# Designing a minibinder for yeast proteasome subunit beta type-4

The target is proteasome subunit beta type-4 from Saccharomyces cerevisiae: MDIILGIRVQDSVILASSKAVTRGISVLKDSDDKTRQLSPHTLMSFAGEAGDTVQFAEYIQANIQLYSIREDYELSPQAVSSFVRQELAKSIRSRRPYQVNVLIGGYDKKKNKPELYQIDYLGTKVELPYGAHGYSGFYTFSLLDHHYRPDMTTEEGLDLLKLCVQELEKRMPMDFKGVIVKIVDKDGIRQVDDFQAQ

Our first lead is a 92-residue minibinder: RSREELLRNLSYAIETFRRYLEDPSVDLAEALLYVRDYANENKSVKAAISIAKLKNYLQVLAMEPGNEKAKQLIRDTVDRLQELVEEERARQ

Backbone model:
Amino acid sequence: MDIILGIRVQDSVILASSKAVTRGISVLKDSDDKTRQLSPHTLMSFAGEAGDTVQFAEYIQANIQLYSIREDYELSPQAVSSFVRQELAKSIRSRRPYQVNVLIGGYDKKKNKPELYQIDYLGTKVELPYGAHGYSGFYTFSLLDHHYRPDMTTEEGLDLLKLCVQELEKRMPMDFKGVIVKIVDKDGIRQVDDFQAQ
Amino acid sequence: RSREELLRNLSYAIETFRRYLEDPSVDLAEALLYVRDYANENKSVKAAISIAKLKNYLQVLAMEPGNEKAKQLIRDTVDRLQELVEEERARQ
């Protein structure tokens, strides 16, 4: 069971993803990075069917990066999210669909605003202040509802994320080996070193 | 699509989710699209969070069909959507 969470605060988007790769009850890896940078200010996290997730994410990454080179232009987070939605919508009509759910966190340099998109494998896309897929949301949406404010700072958003990860550590049936946390803001994408939920 | 059409579709979706909670054989595909369309066309934060919640809770029910907490969370979400419809119609 993969965890992906996103929180959009006043000046950034925070994405967290679980580090475990599991087959049945066995943990195969405890350092997995379930994100791909799509452009300098756009990051995608992904969860779903093993073998599908990285394949889909690298396909998207290659297409977005090729566009950026050819046009010498960084697509907005909204335009990137529309491409990803379109690809998942095409995929669901194919013989073997990608079973991949994503969160897209970006900073729109023209609007000077962070944006968070949630897209499921059926191609349902929404822009929202906080998002998750599967059990991640089941255990955390009530906590996010209660504590979230749209004017939170990045540091306050990280504190809220800590509460979410603590709840997931308590409730999830399997050890997801902690999370990797990345922040997208006007300056780009960075990883939070030494993130500790407790 | 007009504002009134989006509200009628959202009301239909709410009724469909309520029927689903009594009879899990009810098809939710159209209802989910109506909530999404309302969220996107009106830039409604409440509806956007609601569609995200519904997708997550339905995924849990697919894994655990008897999960009464997931059913209650869906019911709560549908109730918030009903409140949204009532608020929007009161503004007319």

The target site joins a helical, aromatic patch (Tyr135, Phe138, Phe141) and nearby Asp145 to strands carrying Gln118, Asp120 and Val126. The binder meets it mainly through helix 3, flanked by helices 2 and 4. Residues numbered above 92 always belong to the target. All structures and outcomes here are computed, not measured in the lab.

## p.Leu32Met + p.Leu33Gln + p.Asn40Leu + p.Asn56Val

True or false: this variant binds less tightly than the current lead? False; predicted binding is roughly equal.

Binder Asn56 hydrogen-bonds to the backbone of Ala132, His133 and Gly134, whereas valine rests against His133, Gly137, Phe138 and Phe141. Binder Leu40 loses the bond to Lys125's backbone. New hydrophobic contact may offset the lost bonds. The starting design stays.

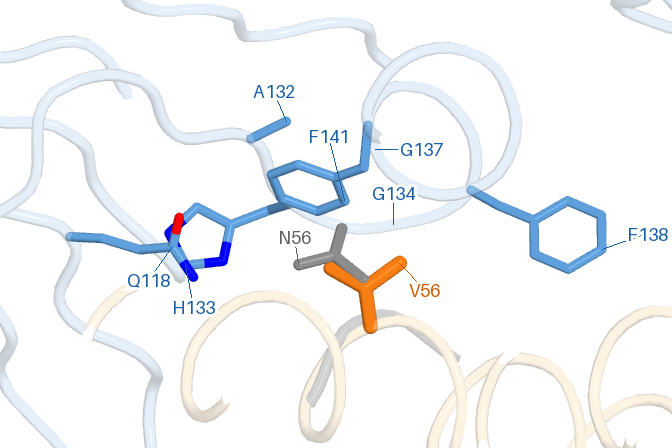
p.Asn56Val near His133 and Phe138, with the old side chain gray, the new one orange and target residues blue. The close-ups each come from a single predicted structure, whose polar contacts are dashed; the text goes by what most predictions agree on, which may be fewer bonds.

## p.Leu32Met + p.Leu33Gln + p.Lys55Gln + p.Asn56Val

True or false: these mutations strengthen binding? False; modelled binding is essentially unchanged.

Binder position 55 trades its Asp120 salt bridge for hydrogen bonds to Gln118 and Asp120, and Val56 again meets the aromatic patch. Binder positions 32 and 33 make no lasting contact. Nothing is kept.

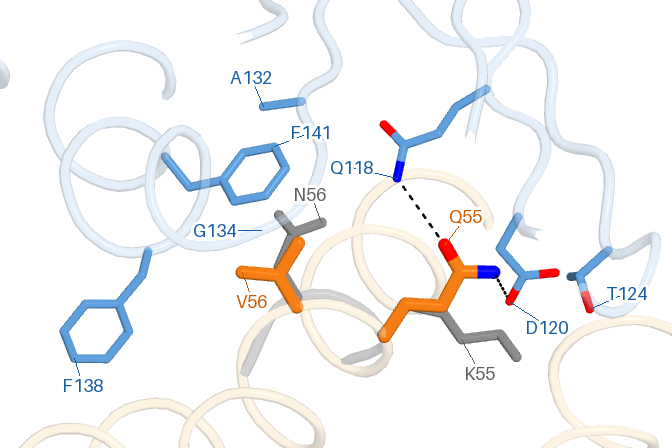
p.Asn56Val and p.Lys55Gln near Gln118, Asp120 and Phe141.

## p.Leu6Asn + p.Lys55Gln + p.Asn56Val + p.Met63Ala

How does this set alter recognition of the target? Predicted recognition improves, and all four mutations carry forward.

Binder Gln55 hydrogen-bonds to Asp120 in place of the salt bridge, and Val56 swaps backbone bonds for nonpolar contact. Both appeared in the previous, neutral round. Binder position 6 stays off the interface and 63 only grazes Tyr135, so contacts leave the gain unexplained.

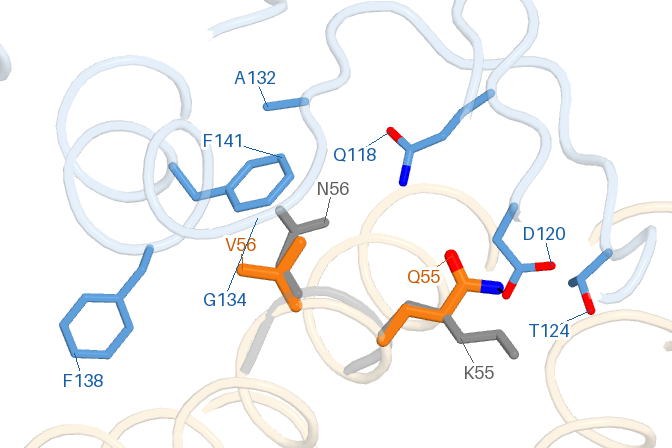
p.Asn56Val and p.Lys55Gln near Asp120, Phe138 and Phe141.

## p.Ile49Val + p.Ile51Phe + p.Ala70Phe

What happens if we make these changes? Predicted binding gets much weaker.

Binder Val49 keeps Pro129 and Tyr130, Phe51 reaches Thr124 as well as Val126, and Phe70 still meets Phe138. But Val56 loses His133, Gly137 and Phe141. The added rings may prop the binder's central helix away.

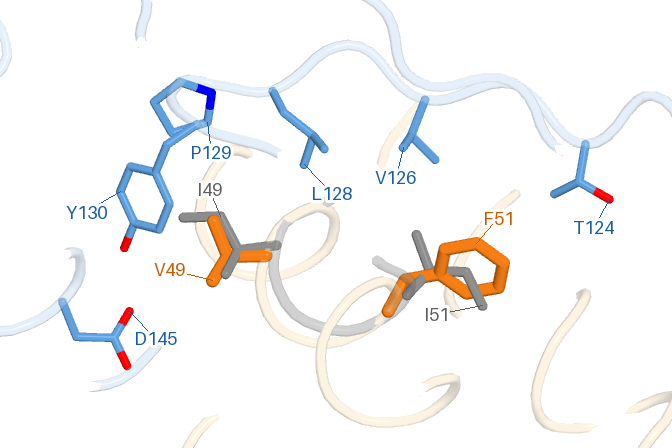
p.Ile49Val and p.Ile51Phe near Val126, Pro129 and Tyr130.

## p.Val60Ile + p.Glu64Ile + p.Leu73Trp

Does this variant gain or lose affinity? Neither; computed affinity is conserved, and the lead stands.

In a different pose, binder Ile60 and Trp73 keep their predecessors' aromatic partners, while Ile64 cannot make glutamate's hydrogen bond to Tyr135. Extra hydrophobic bulk brings no evident net benefit.

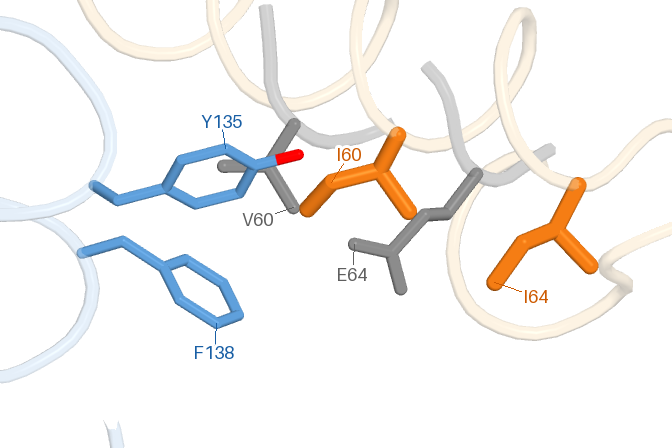
p.Val60Ile and p.Glu64Ile beside Tyr135 and Phe138.

## p.Ile51Thr + p.Ala52Asn + p.Ala70Met + p.Arg80Tyr

Is this set positive, negative or null for affinity? Negative, the prediction suggests.

Binder Asn52 bonds to Gln118 and Ala132's backbone, where alanine made only glancing contact. Yet position 51 leaves Val126 for Thr124, and the binder sits differently. The new bonds may not repay the lost hydrophobic fit.

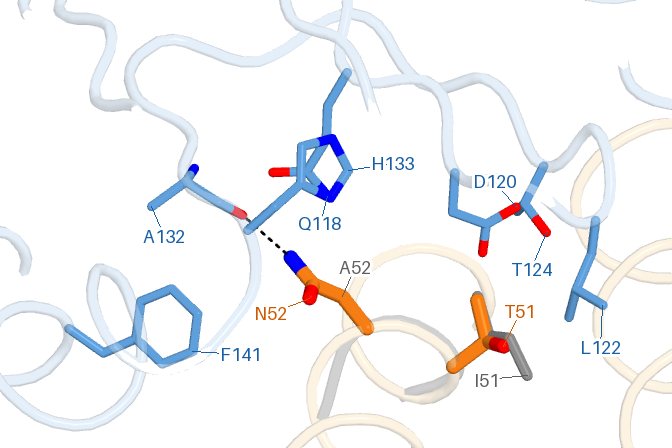
p.Ala52Asn and p.Ile51Thr near Gln118, Thr124 and Ala132, with the old binder overlaid on the new pose.

## p.Arg36Asp + p.Ala39Met + p.Val45Trp

True or false: this variant binds less tightly than the current lead? True, by prediction.

Binder position 36 exchanges Thr124 contact for a salt bridge with target Arg85. Binder Met39 settles on Val126 and Trp45 adds Tyr148, but Val56 loses Phe138. Gains at the edge may come at the centre's expense.

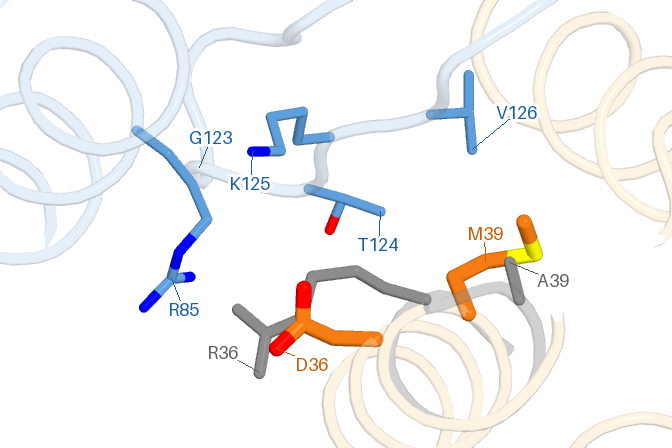
p.Arg36Asp and p.Ala39Met near target Arg85 and Val126, with the old binder overlaid on the new pose.

## p.Ala52Ser + p.Tyr57Ile + p.Lys69Val

True or false: this trio strengthens binding? False; modelled binding is far weaker.

Binder Ser52 gains a bond to Gln118, but Ile57 loses Phe141 and Val69 loses Phe138. The binder shifts off Pro129 and Tyr130. Shorter, branched side chains may lack the reach to cover the aromatic patch.

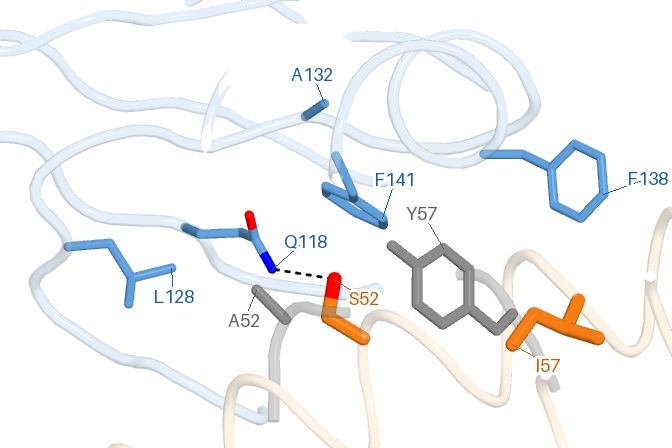
p.Ala52Ser and p.Tyr57Ile near Gln118, Phe138 and Phe141.

## p.Lys53Val + p.Gln55Leu + p.Asn67Phe

How do these mutations alter recognition? It is predicted to worsen sharply.

Binder Lys53 lays its chain along Phe141 and pairs its charge with Asp145; valine does neither. Leu55 puts a nonpolar group against Asp120 where glutamine offered a hydrogen bond. The pose changes, plausibly because both polar anchors are gone.

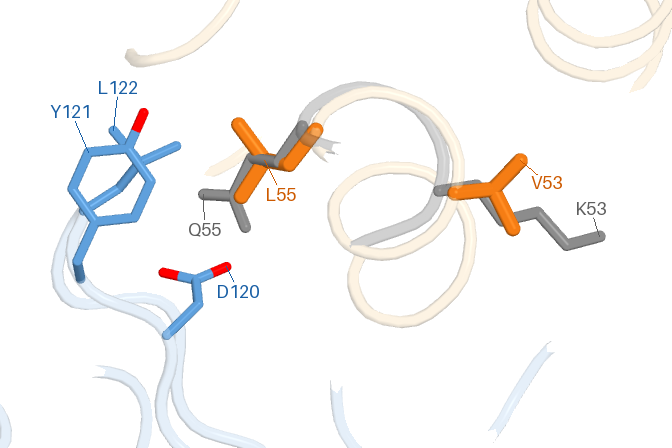
p.Gln55Leu and p.Lys53Val with Asp120, Tyr121 and Leu122, the old binder overlaid on the new pose.

## p.Lys53Arg + p.Gln55Tyr + p.Leu73Met

What happens to binding with this combination? It weakens in the prediction.

Binder Arg53 and Met73 preserve the old contacts, but Tyr55 hydrogen-bonds to Asn101 instead of Asp120. The binder slides off Pro129 and Tyr130, perhaps to accommodate the ring.

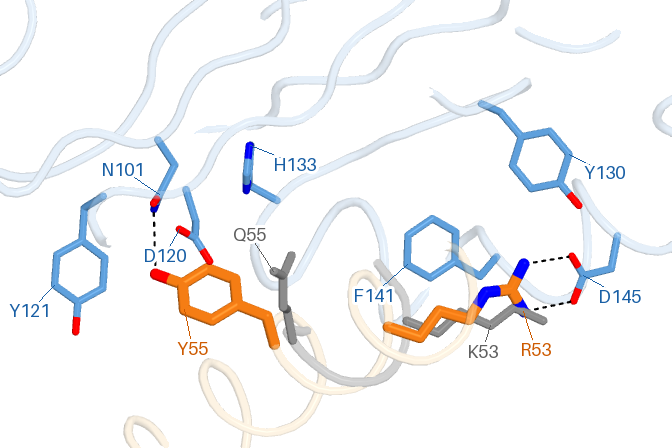
p.Gln55Tyr and p.Lys53Arg near Asn101, Asp120 and Asp145.

## p.Arg36Trp + p.Gln55Ser + p.Val60Tyr

Is affinity gained or lost here? Predicted affinity falls steeply.

Binder Trp36 adds a bond to Lys125's backbone, Ser55 keeps Asp120, and Tyr60 keeps Tyr135 and Phe138. However, Val56 loses His133 and Phe138, and Glu64 loses its Tyr135 bond. The large rings may crowd their binder neighbours off the target.

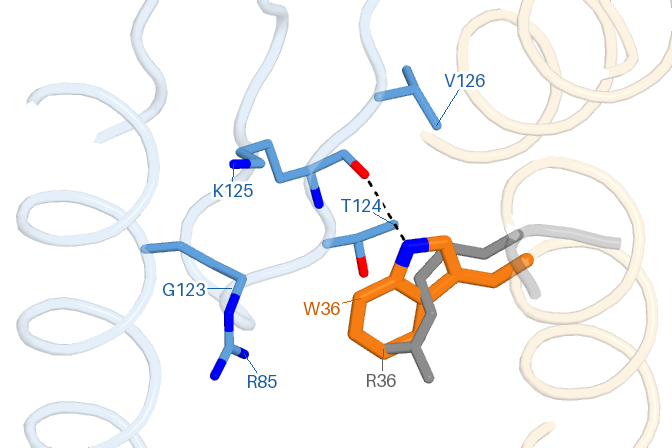
p.Arg36Trp beside Thr124 and Lys125.

## p.Glu64Tyr + p.Asn67Leu + p.Ala70Met

Positive, negative or null for affinity? The prediction is strongly negative.

In the current lead, Glu64 bonds to Tyr135, Asn67 brushes Phe138 and Ala70 sits against it. The variant cannot be placed reliably, so its contacts offer no explanation.

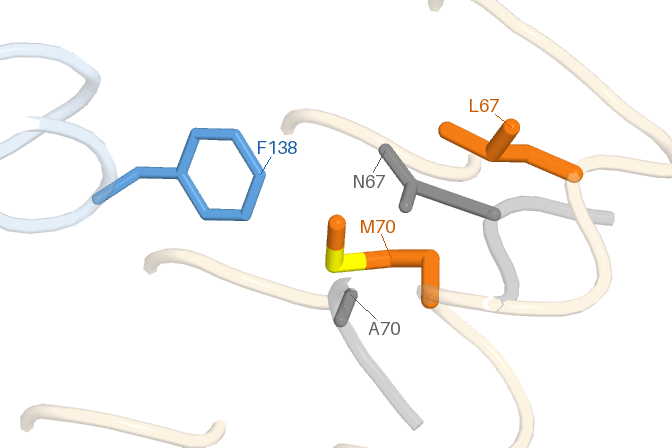
p.Ala70Met and p.Asn67Leu with Phe138.

## p.Ala48Gly + p.Gln55Arg + p.Val56Ser + p.Asn67Ser

True or false: this variant holds the target less tightly? False; expected binding is about equal, and the lead stays.

Binder Arg55 turns the Asp120 hydrogen bond into a salt bridge, and Ser56 trades aromatic contacts for a bond to Gly134's backbone. Position 56 seems to accept compact residues of either polarity.

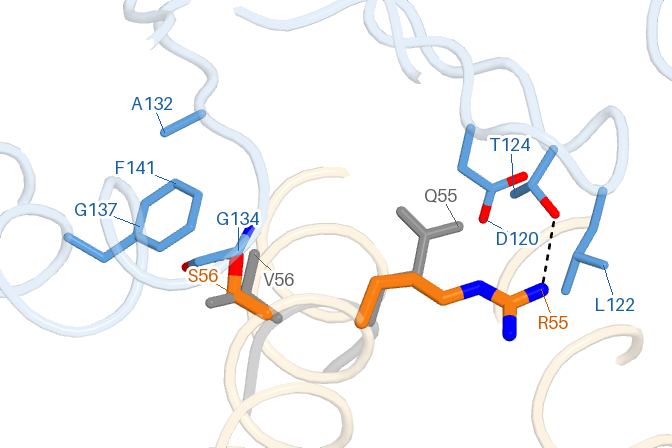
p.Val56Ser and p.Gln55Arg near Asp120, Thr124 and Gly134.

## p.Arg36Ala + p.Tyr57Phe + p.Ala63Glu

True or false: these changes strengthen binding? True; predicted binding improves slightly, and all three join the current lead.

Binder Phe57 keeps Phe138 and Phe141, suggesting the hydroxyl is dispensable. Ala36 largely withdraws from Thr124, Glu63 only skims Tyr135, and Gln55 gains a bond to Gln118. No single mutation can claim the gain.

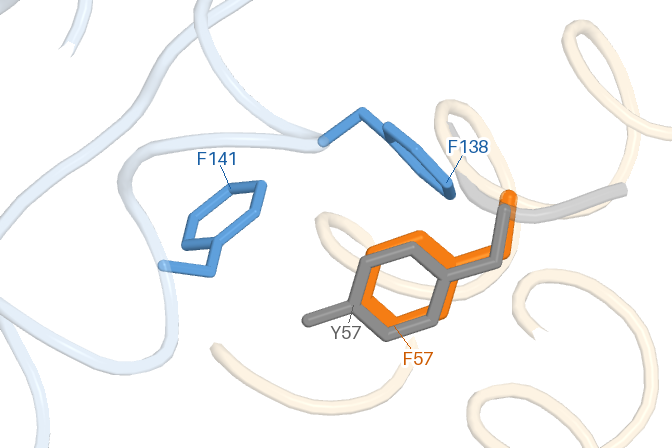
p.Tyr57Phe beside Phe138 and Phe141.

## p.Asn40Leu + p.Val56Ser + p.Phe57Tyr + p.Lys69Glu

How does recognition respond to this set? It is essentially unchanged in the model, so none is kept.

Binder Leu40 gives up the Lys125 bond and Tyr57 loses Phe141. Meanwhile, Ser56 bonds to the backbone of Ala132 and Gly134, and Glu69 adds a salt bridge with Arg171. These trades may cancel.

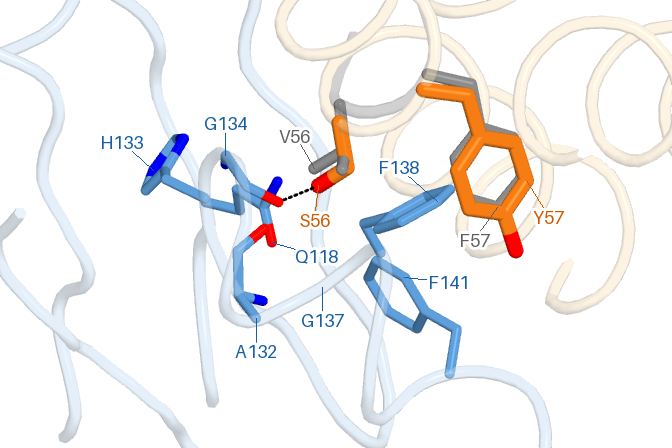
p.Val56Ser and p.Phe57Tyr near Ala132, Gly134 and Phe138.

## p.Val45Phe + p.Ala52Glu + p.Ala70Val

What happens if we go with these three? Computed binding gets far weaker.

No dependable pose emerges. In the current lead, Val45 rests on Pro129, and Ala52 lies close to Gln118, Leu128 and Phe141. That space may not accommodate a charged glutamate, though any of the three enlargements could contribute.

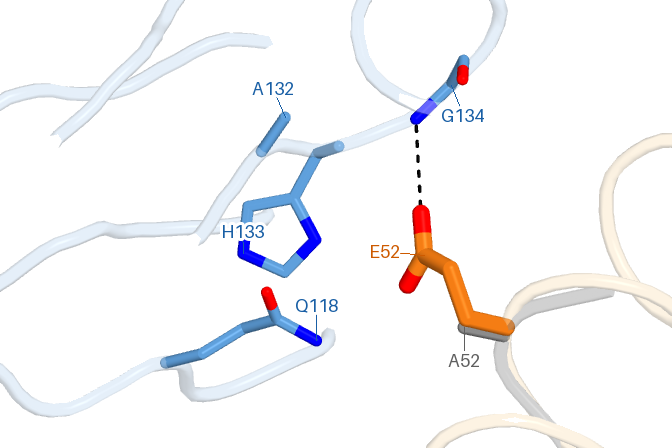
p.Ala52Glu near Gln118 and Ala132, with the old binder overlaid on the new pose.

## p.Asn40Leu + p.Glu41Asp + p.Lys69Glu

Does this variant gain or lose against the current lead? It loses much of its predicted affinity.

Binder Leu40 again drops the Lys125 bond, Glu69 again pairs with Arg171, and position 41 stays off the target. The first two changes appeared together in a neutral round, so contacts alone do not explain this fall.

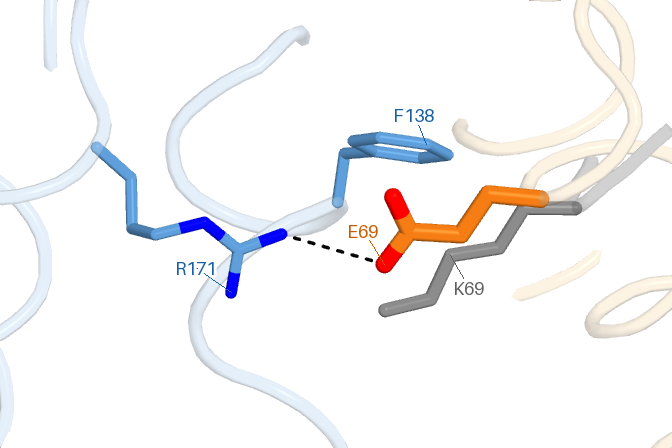
p.Lys69Glu beside Phe138 and Arg171.

## p.Glu30Gln + p.Leu32Met + p.Leu33Gln

Would you rate this set positive, negative or null? Positive for predicted affinity, and all three carry forward.

Binder Met32 and Gln33 now graze Thr124, Gln30 stays clear, and Ala52's backbone gains a bond to Gln118. Helix 2 may subtly reseat the binder. Met32 and Gln33 also featured in neutral rounds, so credit remains uncertain.

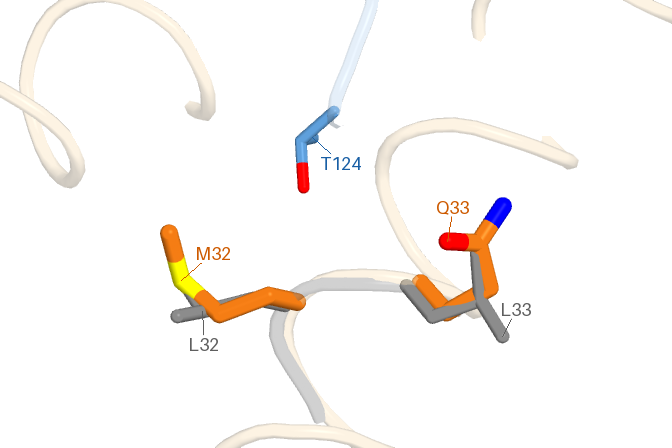
p.Leu32Met and p.Leu33Gln near Thr124.

## p.Ala36Gly + p.Asn40Leu + p.Glu63Ala

True or false: this variant binds less tightly than the current lead? True; modelled binding weakens.

Binder Leu40 touches Lys125 without asparagine's hydrogen bond, while Ile49 loses Tyr130 and Phe57 loses Phe141. Glycine may also loosen helix 2.

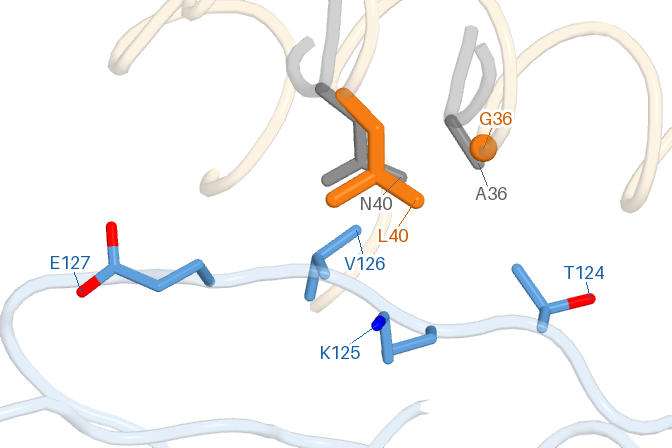
p.Asn40Leu and p.Ala36Gly near Thr124, Lys125 and Val126.

## What this target wants

The best design, predicted to bind far better than the start, carries p.Leu6Asn + p.Glu30Gln + p.Leu32Met + p.Leu33Gln + p.Arg36Ala + p.Lys55Gln + p.Asn56Val + p.Tyr57Phe + p.Met63Glu.

Its sequence is: RSREENLRNLSYAIETFRRYLEDPSVDLAQAMQYVADYANENKSVKAAISIAKLQVFLQVLAEEPGNEKAKQLIRDTVDRLQELVEEERARQ

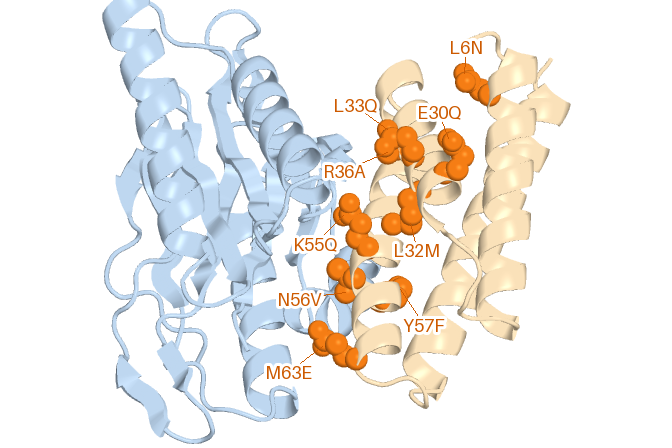
The final complex, with the target pale blue, the binder pale orange and side chains that differ from the start as orange spheres.

The predictions favor close-fitting cover for the target's Tyr135, Phe138 and Phe141: compact binder residues at 56 and 60, an aromatic ring at 57, and the aliphatic chains of Lys69 and Leu73. Binder Val45, Ile49 and Ile51 supply moderate hydrophobic bulk over Val126, Pro129 and Tyr130.

Around that core, they favor polar anchors on the binder: a long cation at 53 for Asp145, glutamine or a cation at 55 for Asp120, Asn40 for Lys125's backbone and Glu64 for Tyr135, although some neutral variants lack the last two.

They disfavor sets that enlarge binder Ala52 or Ala70, put rings at 45, 51, 55 or 60, or make 53 and 55 nonpolar. Because mutations came in groups, these are tendencies, but a new contact rarely seems worth unseating helix 3.